# Side-chain replacements in a minibinder against an ArnR1-like protein

The binder covers a mostly helical surface of its target, an archaeal ArnR1-like winged helix-turn-helix domain-containing protein. This surface joins the start of the target chain to segments much later in the sequence, and it mixes aliphatic and aromatic side chains with lysines and other polar residues.

Target sequence: MKLSKPQSLVLFLLGLFYSEYEKRFAGKPFKPFLNKVDFISFVRSAGLINKGVRALYKNLEFLEKNKLISYKGKSLYFTPKGRKHFNSVYRTVSPFIDVSLEFKTKNILRFLKPVQAKFEK

Starting binder, 69 residues: MTRKEKLKAKYDKKFGNILDQIADLIENEPNGPDFEERLQALKDEFVETLGDFIADAPQLEIDLDEEAQ

Computed backbone of the complex, before any changes:
Amino acid sequence: MKLSKPQSLVLFLLGLFYSEYEKRFAGKPFKPFLNKVDFISFVRSAGLINKGVRALYKNLEFLEKNKLISYKGKSLYFTPKGRKHFNSVYRTVSPFIDVSLEFKTKNILRFLKPVQAKFEK
Amino acid sequence: MTRKEKLKAKYDKKFGNILDQIADLIENEPNGPDFEERLQALKDEFVETLGDFIADAPQLEIDLDEEAQ
Repeated sequence: MKLSKPQSLVLFLLGLFYSEYEKRFAGKPFKPFLNKVDFISFVRSAGLINKGVRALYKNLEFLEKNKLISYKGKSLYFTPKGRKHFNSVYRTVSPFIDVSLEFKTKNILRFLKPVQAKFEK
Repeated sequence: MTRKEKLKAKYDKKFGNILDQIADLIENEPNGPDFEERLQALKDEFVETLGDFIADAPQLEIDLDEEAQ
């Protein structure tokens, strides 16, 4: 199965959201309320995708048809298949996620030192 | 080299080049007339490259799991 670039990024951003949720709410019965509209707003604010709302809804439809995500009522969730896909991608790209976070915090000095160490290998 | 290692080396090189340019800009031209614009362009290139890497990674993992039944 091959996802388009927007489809891959949408799934990846959902994975980052639920990774953060799992850290904050581990073992609690509360689940974050994440409907389609709120998720699309989050995706657009992340700056990784420059697509209109309609295109992002179509990307979500594709992910659902391929059983990478599902809905329970109004809430959007990973499936086990979607989670496996996200984990696989995350293991591959995680060093550069950390660098992207440094851009957002504007901690450029920390950015320079870790980069030299990471790319020497 | 495996396909995963080749993909990672490709993107390590691309990211490294962008980060070297950022470091050079910060260290050697921080007060240049176009500093903020040039820095933002390099950050944008990094984010675009990251998106490309994310899109490429699922294809490699699918191929590498072909032994799974």

All structures and binding outcomes here are predictions from computed models, not measurements. Each variant carries one or more replacements in the binder and is compared with the reference, the best design up to that point. The first reference is the starting binder, which has no reliably modelled position on the target.

1. Following F46S/E61H, the complex is predicted to be less stable. The binder's second helix loses an aromatic ring and a negative charge. Neither design can be placed on the target with any certainty, so contacts do not explain the decline.

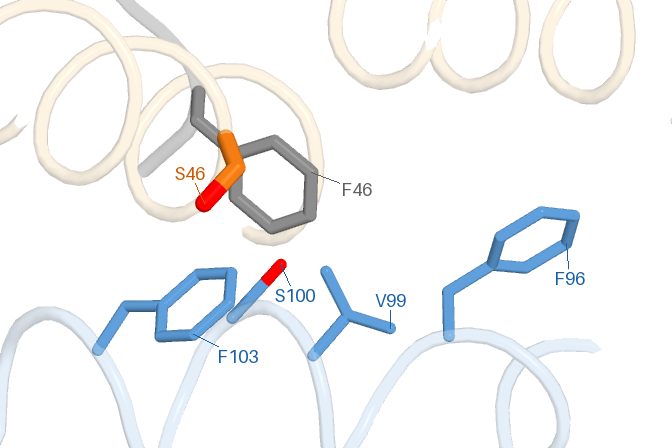
Binder replacement F46S with target F96, V99, S100 and F103, showing the old side chain in gray, the new one in orange and target residues in blue. In every panel, a dashed line is a polar contact in that particular model; the text follows the consensus of the predictions, so the two can differ.

2. If F15L were made, predicted binding would be about the same. Leucine keeps this position in the first helix hydrophobic while removing its ring. The binding mode remains undefined, and the reference stays.

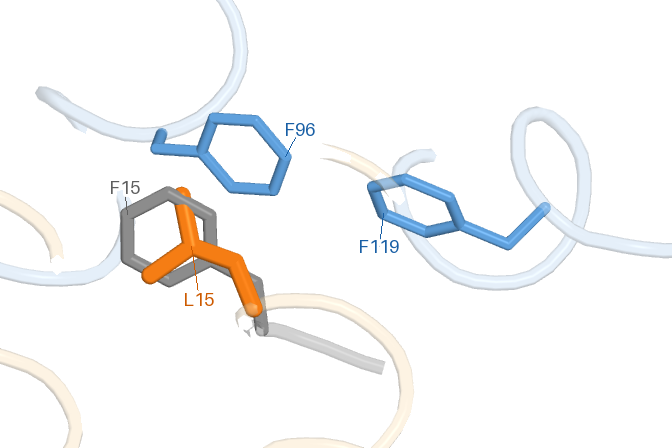
Binder replacement F15L with target F96 and F119.

3. Predicted binding with F15L/F46Y holds. Since F15L alone is also neutral, adding a hydroxyl to the ring at binder position 46 appears to matter little, at least in a binder with no settled position. Neither replacement is kept.

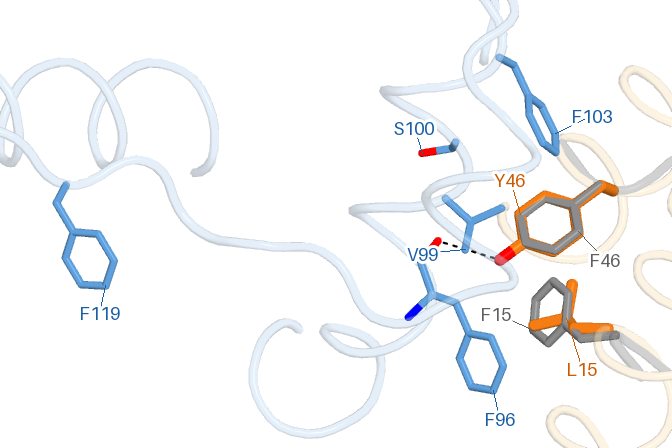
Binder replacements F46Y and F15L with target F96, V99, S100, F103 and F119.

4. Introduced into the binder, F46G/I54L/D65W gives a lower predicted affinity. All three replacements lie in the second helix. Glycine removes a large side chain and tends to destabilize helices, but there are no dependable contacts to show which replacement is responsible.

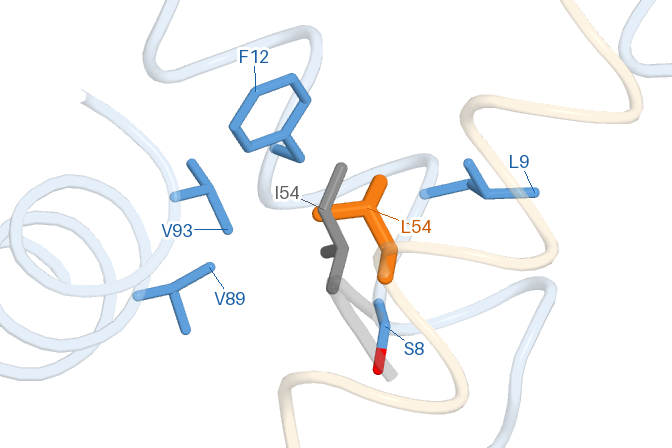
Binder replacement I54L with target S8, L9, F12, V89 and V93.

5. Assuming the binder acquires V47I/F53Y, the complex is expected to be more stable. The binder now takes up a defined position. In its second helix, Y53 lies against target T92, V93 and F96, while I47 only grazes target L48 and S100. A ring with a polar tip plausibly suits this patch of threonine and hydrophobic residues, although the effects of the two replacements cannot be separated. This variant becomes the reference.

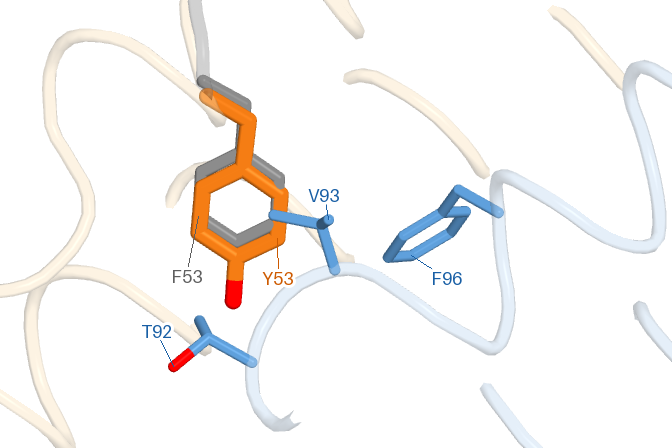
Binder replacement F53Y with target T92, V93 and F96.

6. As a result of F15W, predicted affinity decreases sharply. In the reference, F15 of the binder's first helix rests on target F96; with tryptophan, the binder loses its defined position. The larger ring may not fit here, which would be consistent with the earlier tolerance of the smaller leucine.

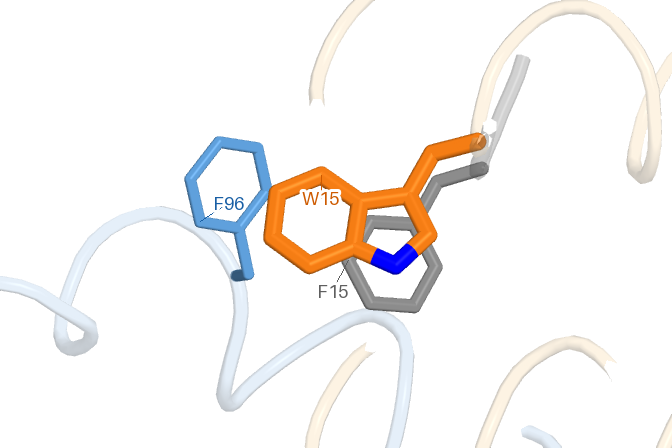
Binder replacement F15W with target F96.

7. Following D12A, the modelled complex is less stable. D12, in the binder's first helix, makes only a glancing contact with target F96, yet the variant has no clear binding mode. So light a contact does not account for the loss.

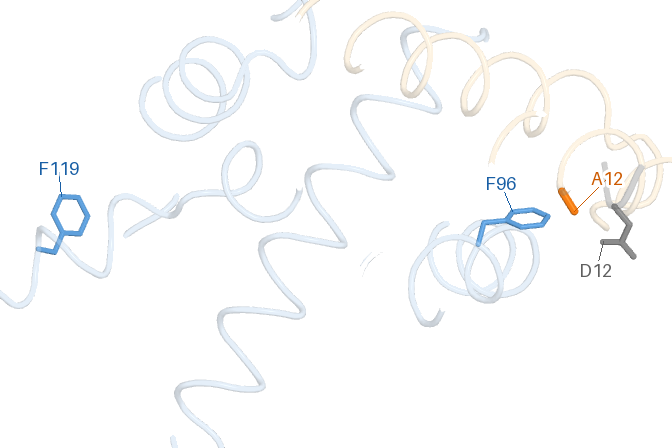
Binder replacement D12A with target F96 and F119.

8. If K43A/G51D/A55Y were made, binding would be expected to suffer. Along the binder's second helix, K43 lies against target F103, G51 brushes target K5 and L9, and A55 sits against target K5. The variant cannot be placed reliably. Shortening the lysine may remove useful packing, and enlarging the two small residues may crowd the target's first helix.

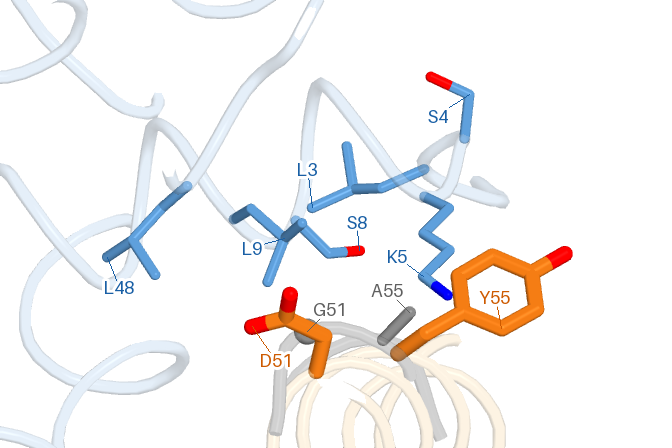
Binder replacements A55Y and G51D with target L3, S4, K5, S8, L9 and L48.

9. Predicted binding with Y53V/Q59Y worsens greatly, and no defined arrangement survives. In the reference, binder Y53 covers target T92, V93 and F96, whereas binder Q59 only skims target K2 and L3. Valine is probably too short to span the tyrosine's patch, though the new ring at binder position 59 may also contribute.

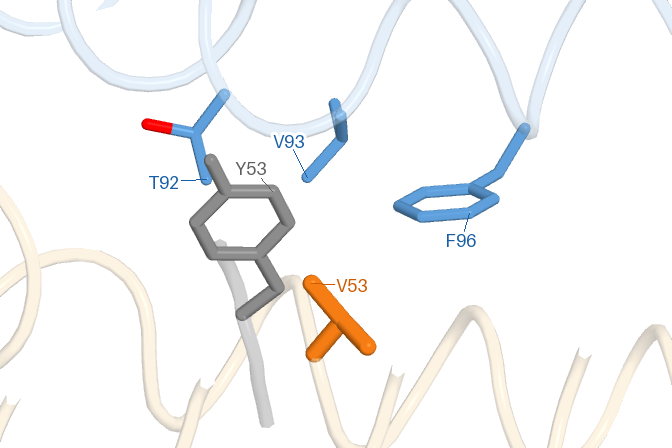
Binder replacement Y53V with target T92, V93 and F96.

10. Introduced into the binder, F46D/L64F compromises predicted affinity. Binder F46 nestles among target F96, V99, S100 and F103, while binder L64 has no lasting contact. The variant's position is uncertain. The cost of burying a carboxylate in a mostly nonpolar site is a likely cause, but the aspartate is not tested alone.

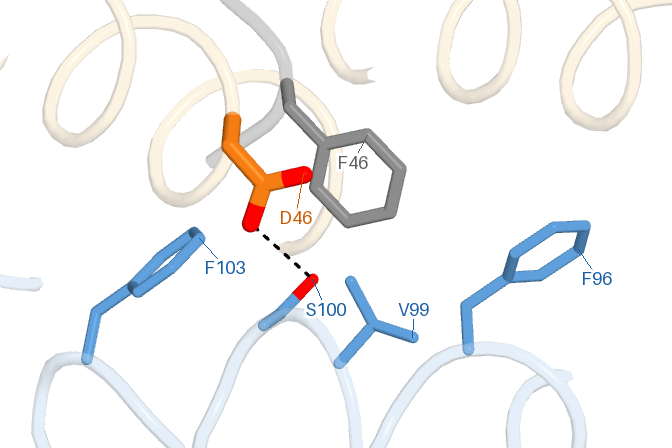
Binder replacement F46D with target F96, V99, S100 and F103.

11. Assuming the binder acquires Q69L, the complex is predicted to be about as stable as before. The binder's last residue lies beyond the second helix, and neither glutamine nor leucine engages the target consistently. The reference is unchanged.

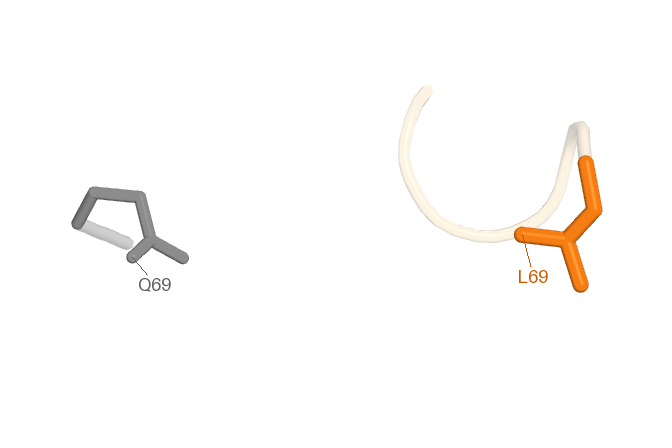
Binder replacement Q69L, with the old binder laid onto the new pose and no target residue near enough to draw.

12. As a result of F46M/I62M, computed affinity falls steeply. In the reference, binder F46 occupies the patch between target F96 and F103, and binder I62 leans on target H85. With the two methionines, the binding mode becomes unclear. Both positions remain hydrophobic, which suggests that side-chain shape or rigidity matters at one or both.

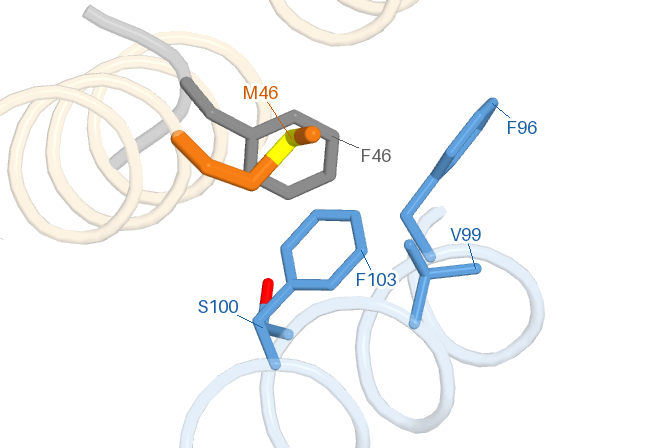
Binder replacement F46M with target F96, V99, S100 and F103.

13. Following F46N/A55L/P58R, the complex is predicted to be far less stable, with no settled geometry. Asparagine removes the binder ring that meets target F96 and F103, leucine adds bulk beside target K5, and arginine brings a charge where proline lightly touches target V89. Any of these could be unfavorable.

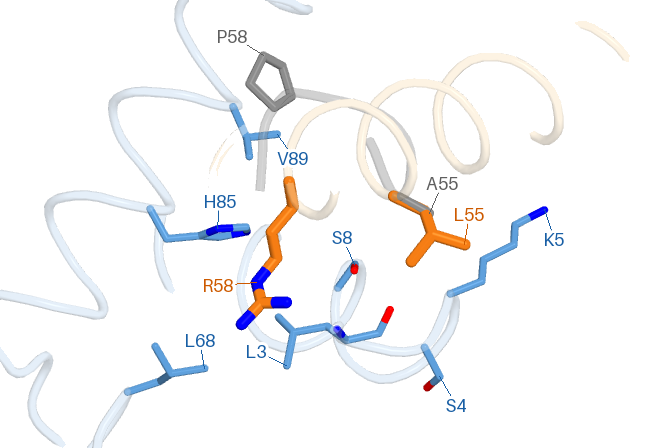
Binder replacements P58R and A55L, with the variant laid onto the earlier design's pose, and target L3, S4, K5, S8, L68, H85 and V89.

14. If E67D were made, predicted binding would be essentially untouched. The replacement shortens an acidic side chain near the end of the binder's second helix, where neither version keeps a contact with the target. It is not carried forward.

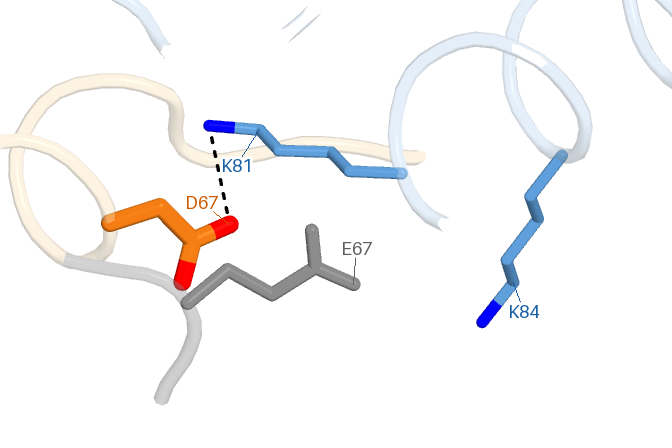
Binder replacement E67D with target K81 and K84.

15. Predicted binding with P58I improves greatly. Where proline only just reaches target V89, isoleucine fits against target S8, F12 and V89. It probably fills this largely hydrophobic site better, and it restores a backbone amide hydrogen that may steady the second helix. The binder also shifts: its I22, A23 and I26 gain contacts with target F111, K113 and I108, respectively, while its F46 and A57 part from target S100 and T92. This variant becomes the reference.

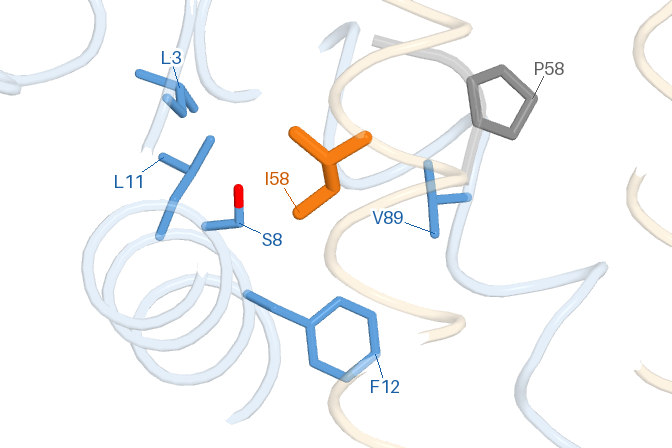
Binder replacement P58I, with the old binder laid onto the new pose, and target L3, S8, L11, F12 and V89.

16. Introduced into the binder, Q59E gives a weaker predicted affinity. In the current reference, binder Q59 hydrogen-bonds to the backbone of target M1 and L3 and lies along target K2. Glutamate retains only a faint contact with that lysine, probably because a carboxylate cannot donate hydrogen bonds as an amide does. Elsewhere, binder E61 gains contact with target H85, but packing against target K113 and I108 and a backbone hydrogen bond between binder E48 and target K5 are lost.

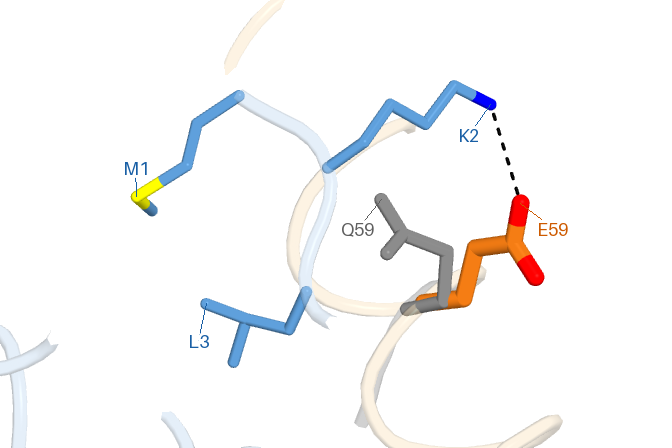
Binder replacement Q59E with target M1, K2 and L3.

17. Assuming the binder acquires E27F/K43I/I58F, the complex is expected to be more stable. Binder F58 keeps the contacts with target S8, F12 and V89 and extends to target L3, L11, H85 and F86. Binder I43 still rests on target F103 but lacks the lysine's hydrogen bond to its backbone, and binder position 27 loses a marginal contact with target L112. Elsewhere, binder F46 and E61 gain packing, while binder I22, A23 and I47 lose some. Fuller occupation of the pocket by the ring is a plausible explanation, although no replacement is isolated. All three enter the reference.

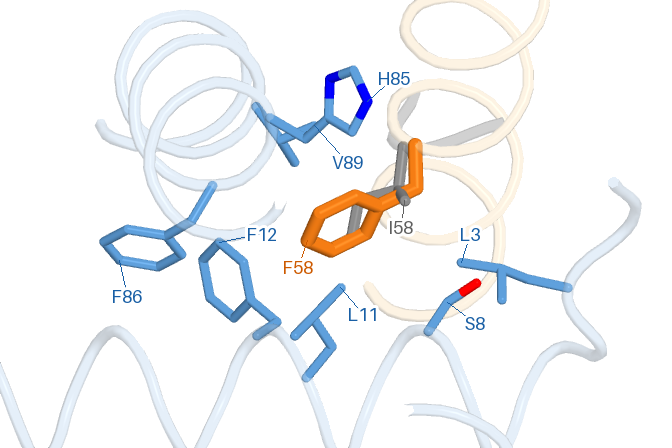
Binder replacement I58F with target L3, S8, L11, F12, H85, F86 and V89.

18. As a result of I26H/F58H, predicted affinity decreases. Binder H58 stays in the pocket but no longer reaches target H85 and F86, and binder H26 gives up the isoleucine's light contacts with target I108 and L112. A new hydrogen bond from binder D65 to target H85 does not compensate. The smaller, more polar ring probably suits the pocket less well, though either replacement could contribute.

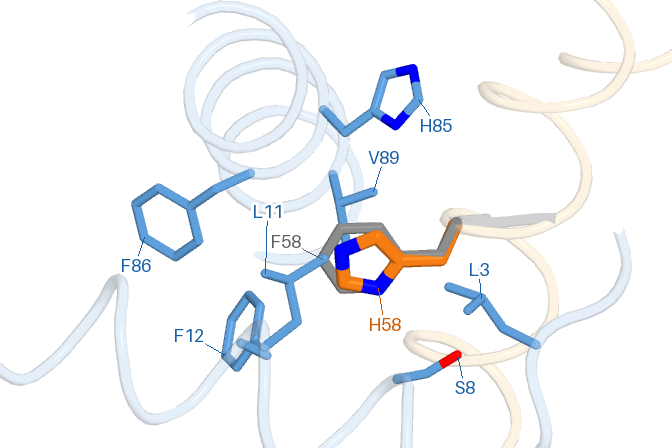
Binder replacement F58H with target L3, S8, L11, F12, H85, F86 and V89.

The best design overall is variant 17. It differs from the starting binder by E27F/K43I/V47I/F53Y/P58F and is predicted to bind far better.

Final binder: MTRKEKLKAKYDKKFGNILDQIADLIFNEPNGPDFEERLQALIDEFIETLGDYIADAFQLEIDLDEEAQ

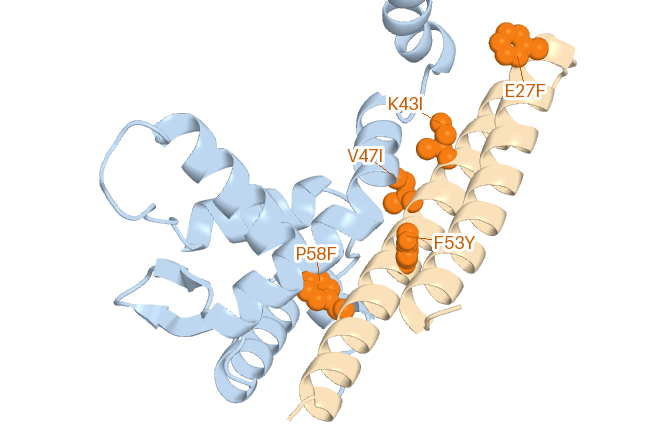
The whole final complex, with the target in pale blue, the binder in pale orange and side chains that differ from the start as orange spheres.

For this target, the predictions favor a long helix with a hydrophobic face. The clearest preference is at binder position 58, where isoleucine or phenylalanine fills the pocket around target F12 and V89. Aromatic rings appear to suit binder position 46, against target F96 and F103, and position 53, against target T92, V93 and F96. Binder I43, L50, I54 and I62 extend this face, with F15 and I22 contributing from the first helix.

At the edges, the models favor glutamine at binder position 59 for hydrogen bonds to the target's N-terminal backbone. They also show salt bridges from binder E48 and D52 to target K5 and from binder D65 to target K84, although none is tested separately.

Single replacements argue against proline at binder position 58, tryptophan at 15, alanine at 12 and glutamate at 59. Combined replacements argue more tentatively against removing the rings at 46 and 53, enlarging the small residues at 51 and 55, and placing polar or charged side chains at 58.